Helical minibinder recognition of a proteic killer suppression protein

The target is the proteic killer suppression protein of Rhodospirillales. Its binding site is mostly one long loop, bordered by helix and strand, which presents both nonpolar side chains and exposed backbone.

Target sequence: MRDIKHRGLRELFENGQSRYVDKRFQKNALLILDHLDGIADLADCMGVRKFHPLIGNRAGQYAMSVSGNWRITFTWDGKDIVILDLEDYH

Starting binder, 65 residues: NKEEEKRKKAKELIHYIATLAMFITMLEEKMKREGKEDDPEMRDNLADNKKHKREAIEELIKVLQ

The two are predicted to dock like this:
Amino acid sequence: MRDIKHRGLRELFENGQSRYVDKRFQKNALLILDHLDGIADLADCMGVRKFHPLIGNRAGQYAMSVSGNWRITFTWDGKDIVILDLEDYH
Amino acid sequence: NKEEEKRKKAKELIHYIATLAMFITMLEEKMKREGKEDDPEMRDNLADNKKHKREAIEELIKVLQ
Repeated sequence: MRDIKHRGLRELFENGQSRYVDKRFQKNALLILDHLDGIADLADCMGVRKFHPLIGNRAGQYAMSVSGNWRITFTWDGKDIVILDLEDYH
Repeated sequence: NKEEEKRKKAKELIHYIATLAMFITMLEEKMKREGKEDDPEMRDNLADNKKHKREAIEELIKVLQ
């Protein structure tokens, strides 16, 4: 995992907490970030947290579900992950 | 302009459909290899990818008229 573009997710990953991430999501978000930090290949994401690709102008981006409609989005360039956002989808 | 947007949309849909087809195959193979054909989370993820692929095919047909 090369970078985290979202401030709250970066603080959560580095410090175990962040006031910029709703407490309801922090445990699941941290589990996702730890998983993505440890992958060797995108195939390691299959079947994890509703992992799926995004379409259109978001091609090359992927998502994992945090809780409900909330998801973490990220890119994979064949070598590294970049965490993009924590977003409400719907 | 509209023709270009139509071709661009079609290319995006084709790429997305191809990506989903690959993900479905990889997930099915992982489920078989790990003996998790009945795992609810993996079954749900597989079903969602198949649904998205079906919807993308339907959209591609509309775009191509």

All structures and binding effects described here come from a prediction model, not from laboratory measurement.

In the starting complex, binder helix 1 lays Y16, T19, L20 and F23 around target P53, with M26, L27 and K30 against target M46. From binder helix 2, E41 and N45 hydrogen-bond to the loop backbone, and D44 forms a salt bridge with target K50. Every mutation is in the binder, and each mutant is made from the running best, initially this design.

1. F23L with L27K is expected to lower affinity for the target greatly. Binder F23 originally sits among target M46, F51, H52, P53 and Y62, while L27 covers target M46. The mutant has no reliable placement and is dropped. Shrinking the aromatic side chain and putting a charge beside methionine could both hurt, but their effects cannot be separated.

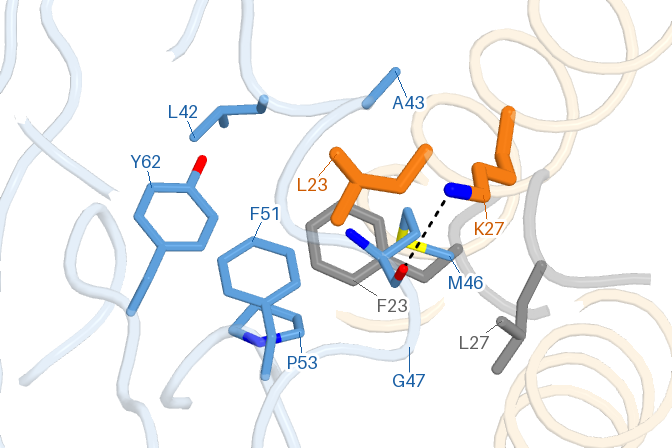
F23L and L27K near target M46, F51, P53 and Y62, with old side chains in gray, new ones in orange and target residues in blue. Here and below, any dashes link polar atoms that lie close in one sampled model; only those that persist from model to model count as bonds in the text.

2. Versus the running best, the H15Y mutant is predicted to be about an equally good binder. The helix 1 histidine only grazes target A59, whereas tyrosine rests against it. Fuller contact with so small a side chain apparently adds little, and the binder keeps H15.

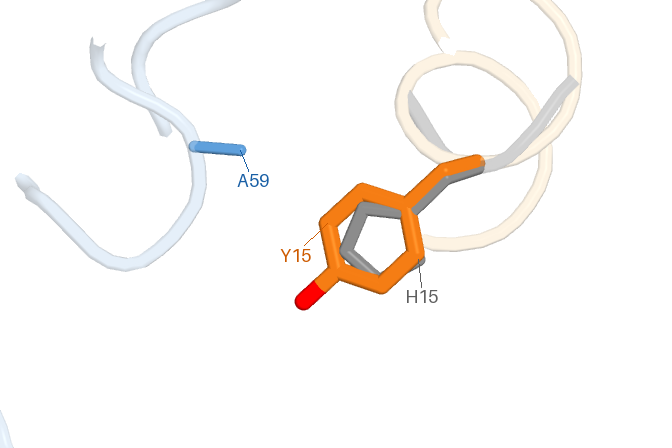
H15Y beside target A59.

3. The L13K mutant is modelled as a worse binder than the running best. Leucine, on helix 1, brushes target I55. Lysine finds no lasting partner, and neighboring binder E12 loses its contact with target G56. A nonpolar side chain probably suits the approach to isoleucine better than a charged one. L13 stays.

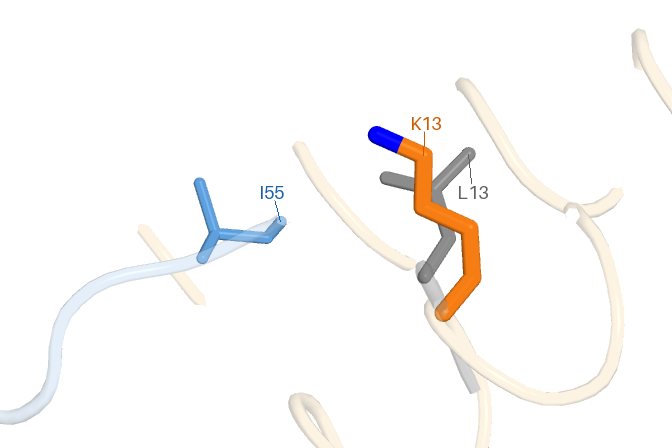
L13K beside target I55.

4. Carrying F23N, the predicted complex appears far less stable than the running best. The ring that spans target M46, F51, H52, P53 and Y62 gives way to a small polar amide, and no dependable binding mode remains. This single mutation suggests that binder F23, which is retained, is a hydrophobic anchor.

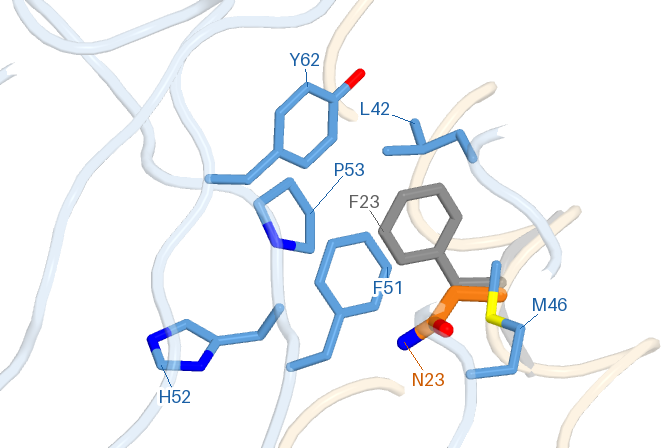
F23N with target M46, F51, H52, P53 and Y62.

5. Per the model, binding after L20Y moves sharply downward. Binder L20 lies against target P53, one helical turn from F23, but the tyrosine mutant cannot be placed with confidence and is discarded. Aromatic rings often stack well on proline, so the likely difficulty is fitting a longer, polar-tipped side chain into this space.

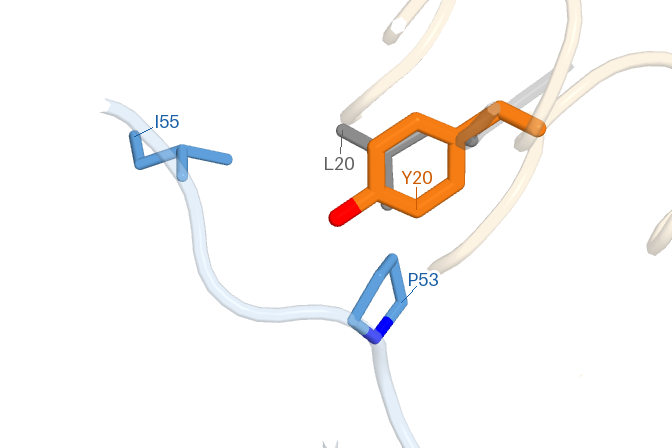
L20Y with target P53 and I55.

6. The computed interaction between the target and the F23D mutant suffers. Aspartate gives up the ring's contacts around target M46 and P53 and forms a salt bridge with target K50, with the binder docked differently. The ion pair seems a poor exchange for broad nonpolar packing, and the starting design remains the running best.

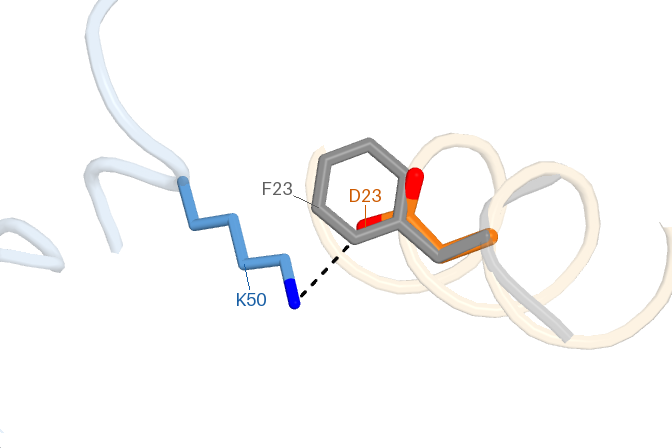
F23D and target K50, with the old binder laid onto the new pose.

7. E12H with Y16I is expected to lower affinity steeply. On helix 1, E12 rests on target G56 and Y16 stretches across target P53, L54 and I55. With both replaced, the model finds no convincing complex, and neither mutation is kept. Short, branched isoleucine may fit the loop poorly, although the histidine could share the blame.

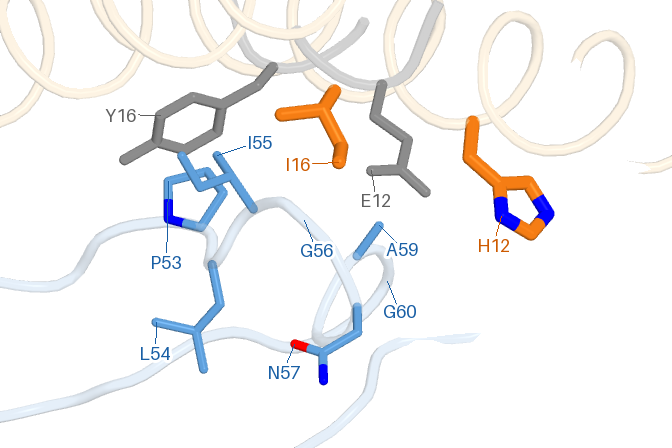
Y16I and E12H along target P53, L54, I55 and G56.

8. Versus the running best, the E12Q mutant is predicted to bind about equally well. Glutamine lies against target G56 just as glutamate does, which suggests that this contact does not depend on a negative charge. The binder keeps E12.

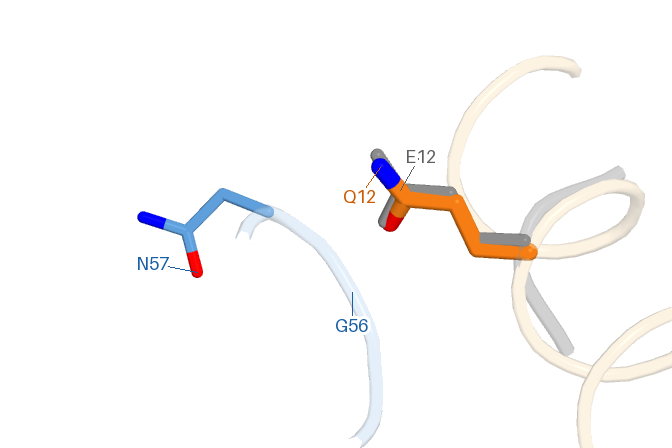
E12Q near target G56 and N57.

9. The K9R mutant is modelled as a far better binder than the running best. On helix 1, lysine has no persistent target contact, and arginine only skims target I55. Elsewhere, binder L13, L27 and D44 gain packing against target I55, G47 and K50 respectively, while binder F23 loses packing against target H52, and K30 against target M46. The binder may seat itself a little differently, but arginine's own contact does not explain so large a gain. K9R is carried forward.

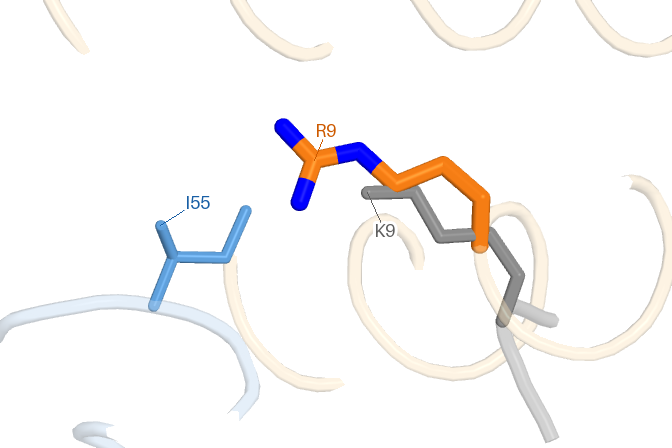
K9R beside target I55.

10. Carrying L27W, the modelled complex appears less stable than the running best. Leucine covers target M46 and G47, while tryptophan reaches M46 and F51. Binder Y16 gains a hydrogen bond to the backbone of target P53, but target M46 loses its packing with binder F23 and its backbone hydrogen bond from K30, and binder L13 leaves target I55. The bulky indole plausibly displaces its neighbors. L27 stays.

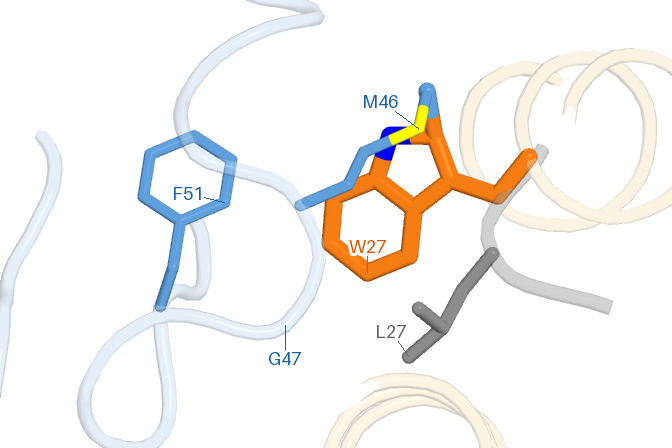
L27W with target M46, G47 and F51.

11. Predicted binding after Y16I with N45Q moves far downward. Beforehand, binder Y16 covers target P53 to I55, and N45, on helix 2, lies against target K50 and hydrogen-bonds to the backbone of target G47 and F51. The mutant has no trustworthy docking and is set aside. Y16I is common to this mutant and mutant 7, which casts suspicion on it without isolating it.

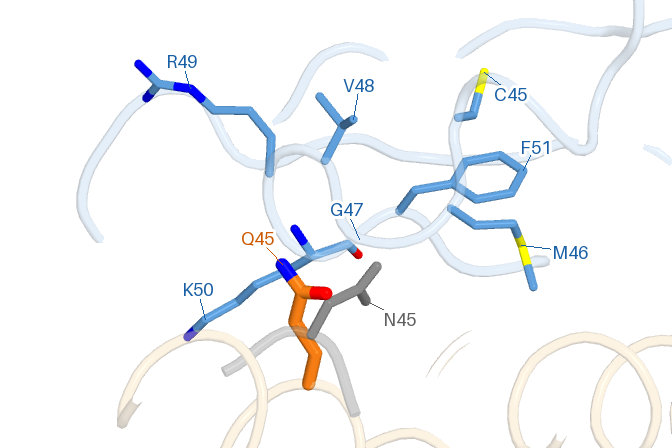
N45Q with target G47, V48, K50 and F51.

12. The computed interaction between the target and the mutant carrying K11E and N49L benefits. Binder position 11, on helix 1, makes no stable contact in either form. On helix 2, position 49 trades a hydrogen bond to the backbone of target F51 for packing against target H52. Binder Y16 and N45 gain hydrogen bonds to the backbone of target P53 and V48 respectively, and binder M42 meets target G47. Leucine against the imidazole is the more obvious explanation, but the charge reversal may also contribute. Both mutations join the running best.

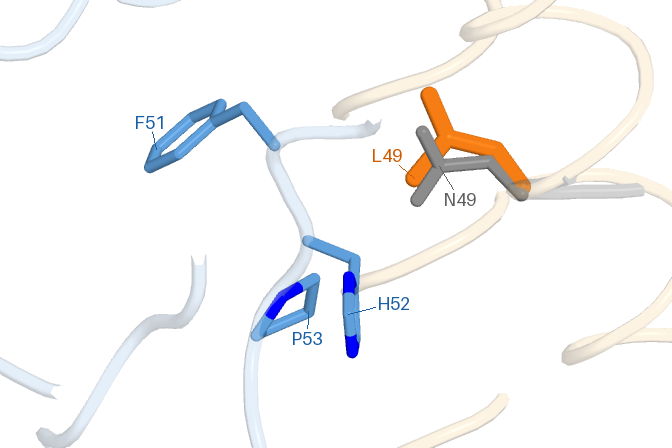
N49L with target F51, H52 and P53.

13. Together, L13F, N45H, D48Q and H52L are expected to lower affinity. Binder positions 13, 48 and 52 keep their respective partners, target I55, K50 and H52. Binder H45 adds contact with target M46 but lacks the hydrogen bond to target V48. Binder M26 and K30 gain packing, while E12, L27 and E41 lose their links to target G56, G47 and R49. No single cause stands out, and the set is dropped.

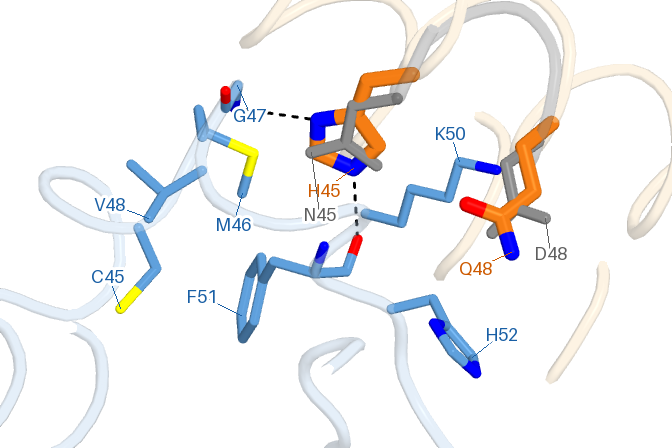
N45H and D48Q with target M46, G47, V48, K50 and F51.

14. Versus the running best, the mutant with E12Q and Y16D is predicted to be about as good a binder. Q12 still meets target G56. D16 gives up tyrosine's contacts with target P53 and L54, keeps I55 and hydrogen-bonds to the G56 backbone. Among other adjustments, binder L20 shifts from target P53 to I55. The new bond and repacking may offset the missing ring, so position 16 need not be aromatic in this setting. The running best is unchanged.

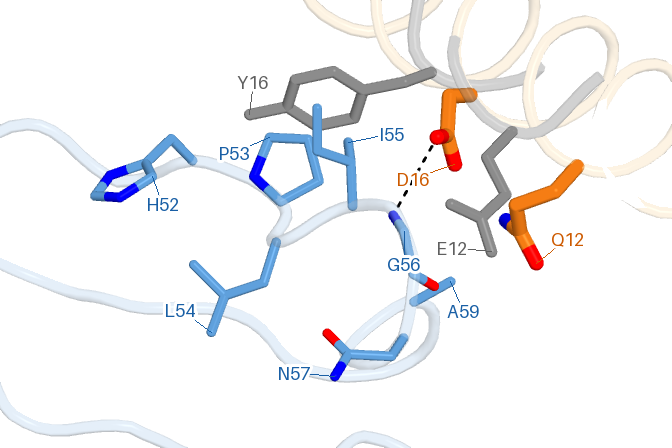
Y16D and E12Q along target P53, L54, I55 and G56.

15. The E41D mutant is modelled as roughly the equal of the running best. Glutamate on helix 2 hydrogen-bonds to the backbone of target R49, whereas the shorter aspartate merely brushes target G47. That bond apparently contributes little, and the mutation is not adopted.

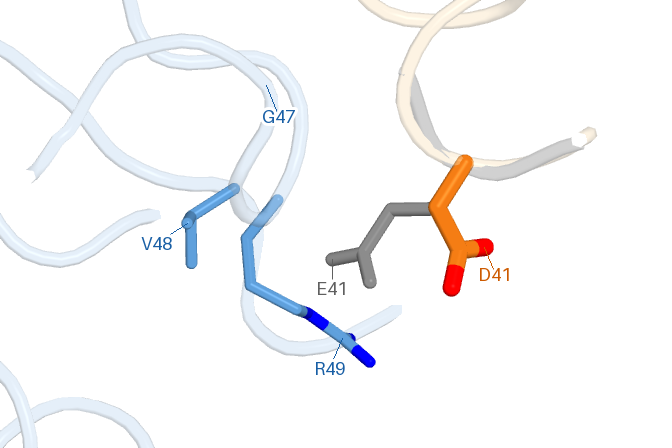
E41D near target G47, V48 and R49.

16. Carrying E41Q, the predicted complex appears about as stable as the running best. Glutamine preserves the length of glutamate, yet it too loses the bond to target R49 and only grazes G47. Water may satisfy this backbone about as well as the binder does. E41 stays.

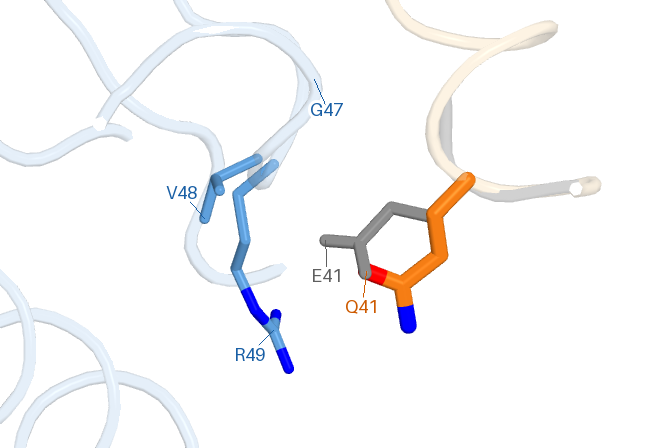
E41Q near target G47, V48 and R49.

17. Per the model, binding after L20K with F23Y falls a long way. Binder L20 and F23 both press on target P53, with F23 also meeting target M46, F51 and Y62. The mutant settles into no credible arrangement and is rejected. An added charge and hydroxyl are probably costly to bury on this patch, though their shares are unknown.

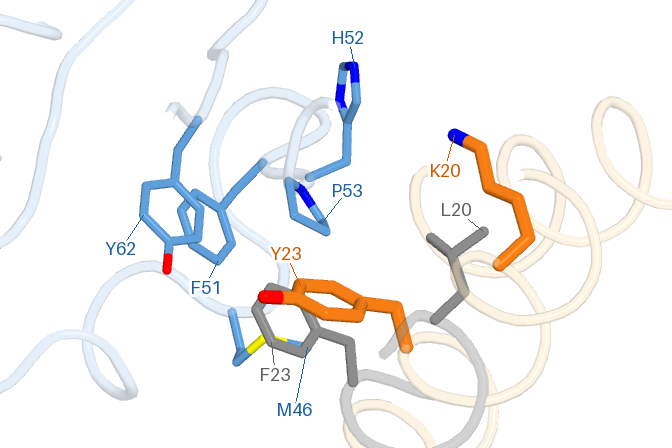
F23Y and L20K with target M46, F51, H52, P53 and Y62.

18. The computed interaction between the target and the mutant carrying A18G, N45G, H52R and K62E benefits. Binder positions 18, on helix 1, and 62, on helix 2, have no lasting target contact before or after. G45 surrenders asparagine's hydrogen bonds to target G47, V48 and F51 and only skims K50. Binder R52 keeps the packing against target H52 and adds a hydrogen bond to it. Binder M26 gains packing with target A43, while binder D44 loses packing with target K50. Arginine's new bond may help, and glycine may give the loop room, but neither is tested alone. All four mutations are kept.

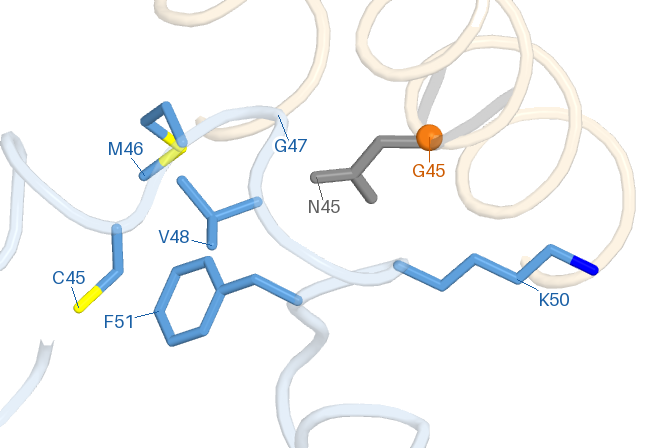
N45G with target G47, V48, K50 and F51.

The best design overall is mutant 18, which carries K9R, K11E, A18G, N45G, N49L, H52R and K62E and is predicted to bind far better than the starting design.

Final sequence: NKEEEKRKRAEELIHYIGTLAMFITMLEEKMKREGKEDDPEMRDGLADLKKRKREAIEELIEVLQ

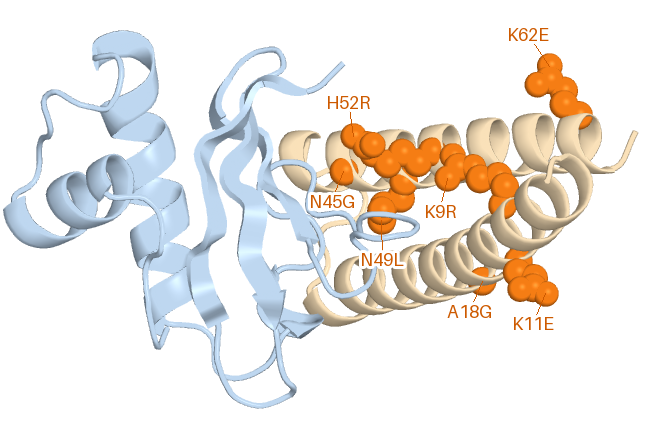
The whole final complex, with the target in pale blue, the binder in pale orange and side chains that differ from the start as orange spheres.

For this target, the predictions favor a nonpolar helical face laid across target M46, F51 and P53. Its core is phenylalanine at binder position 23 and leucine at 20, flanked by T19, M26 and L27. Toward target I55, they favor leucine at binder position 13 and arginine over lysine at 9, although the reason for arginine's large advantage is unclear. Binder position 16 accepts tyrosine or, alongside E12Q, an aspartate that bonds to the target backbone.

On binder helix 2, the favored combinations place leucine at 49 and arginine at 52 against target H52, with neither established on its own. The hydrogen bonds from binder E41 appear dispensable, as do those from N45 in the final combination and the charge on E12.

The predictions disfavor small polar or acidic residues at binder position 23, larger aromatics at 20 and 27, and lysine at 13. Isoleucine at 16 and lysine at 20 or 27 are also suspect, though seen only in combinations. Above all, they favor keeping the central patch nonpolar and closely matched in size to the target loop.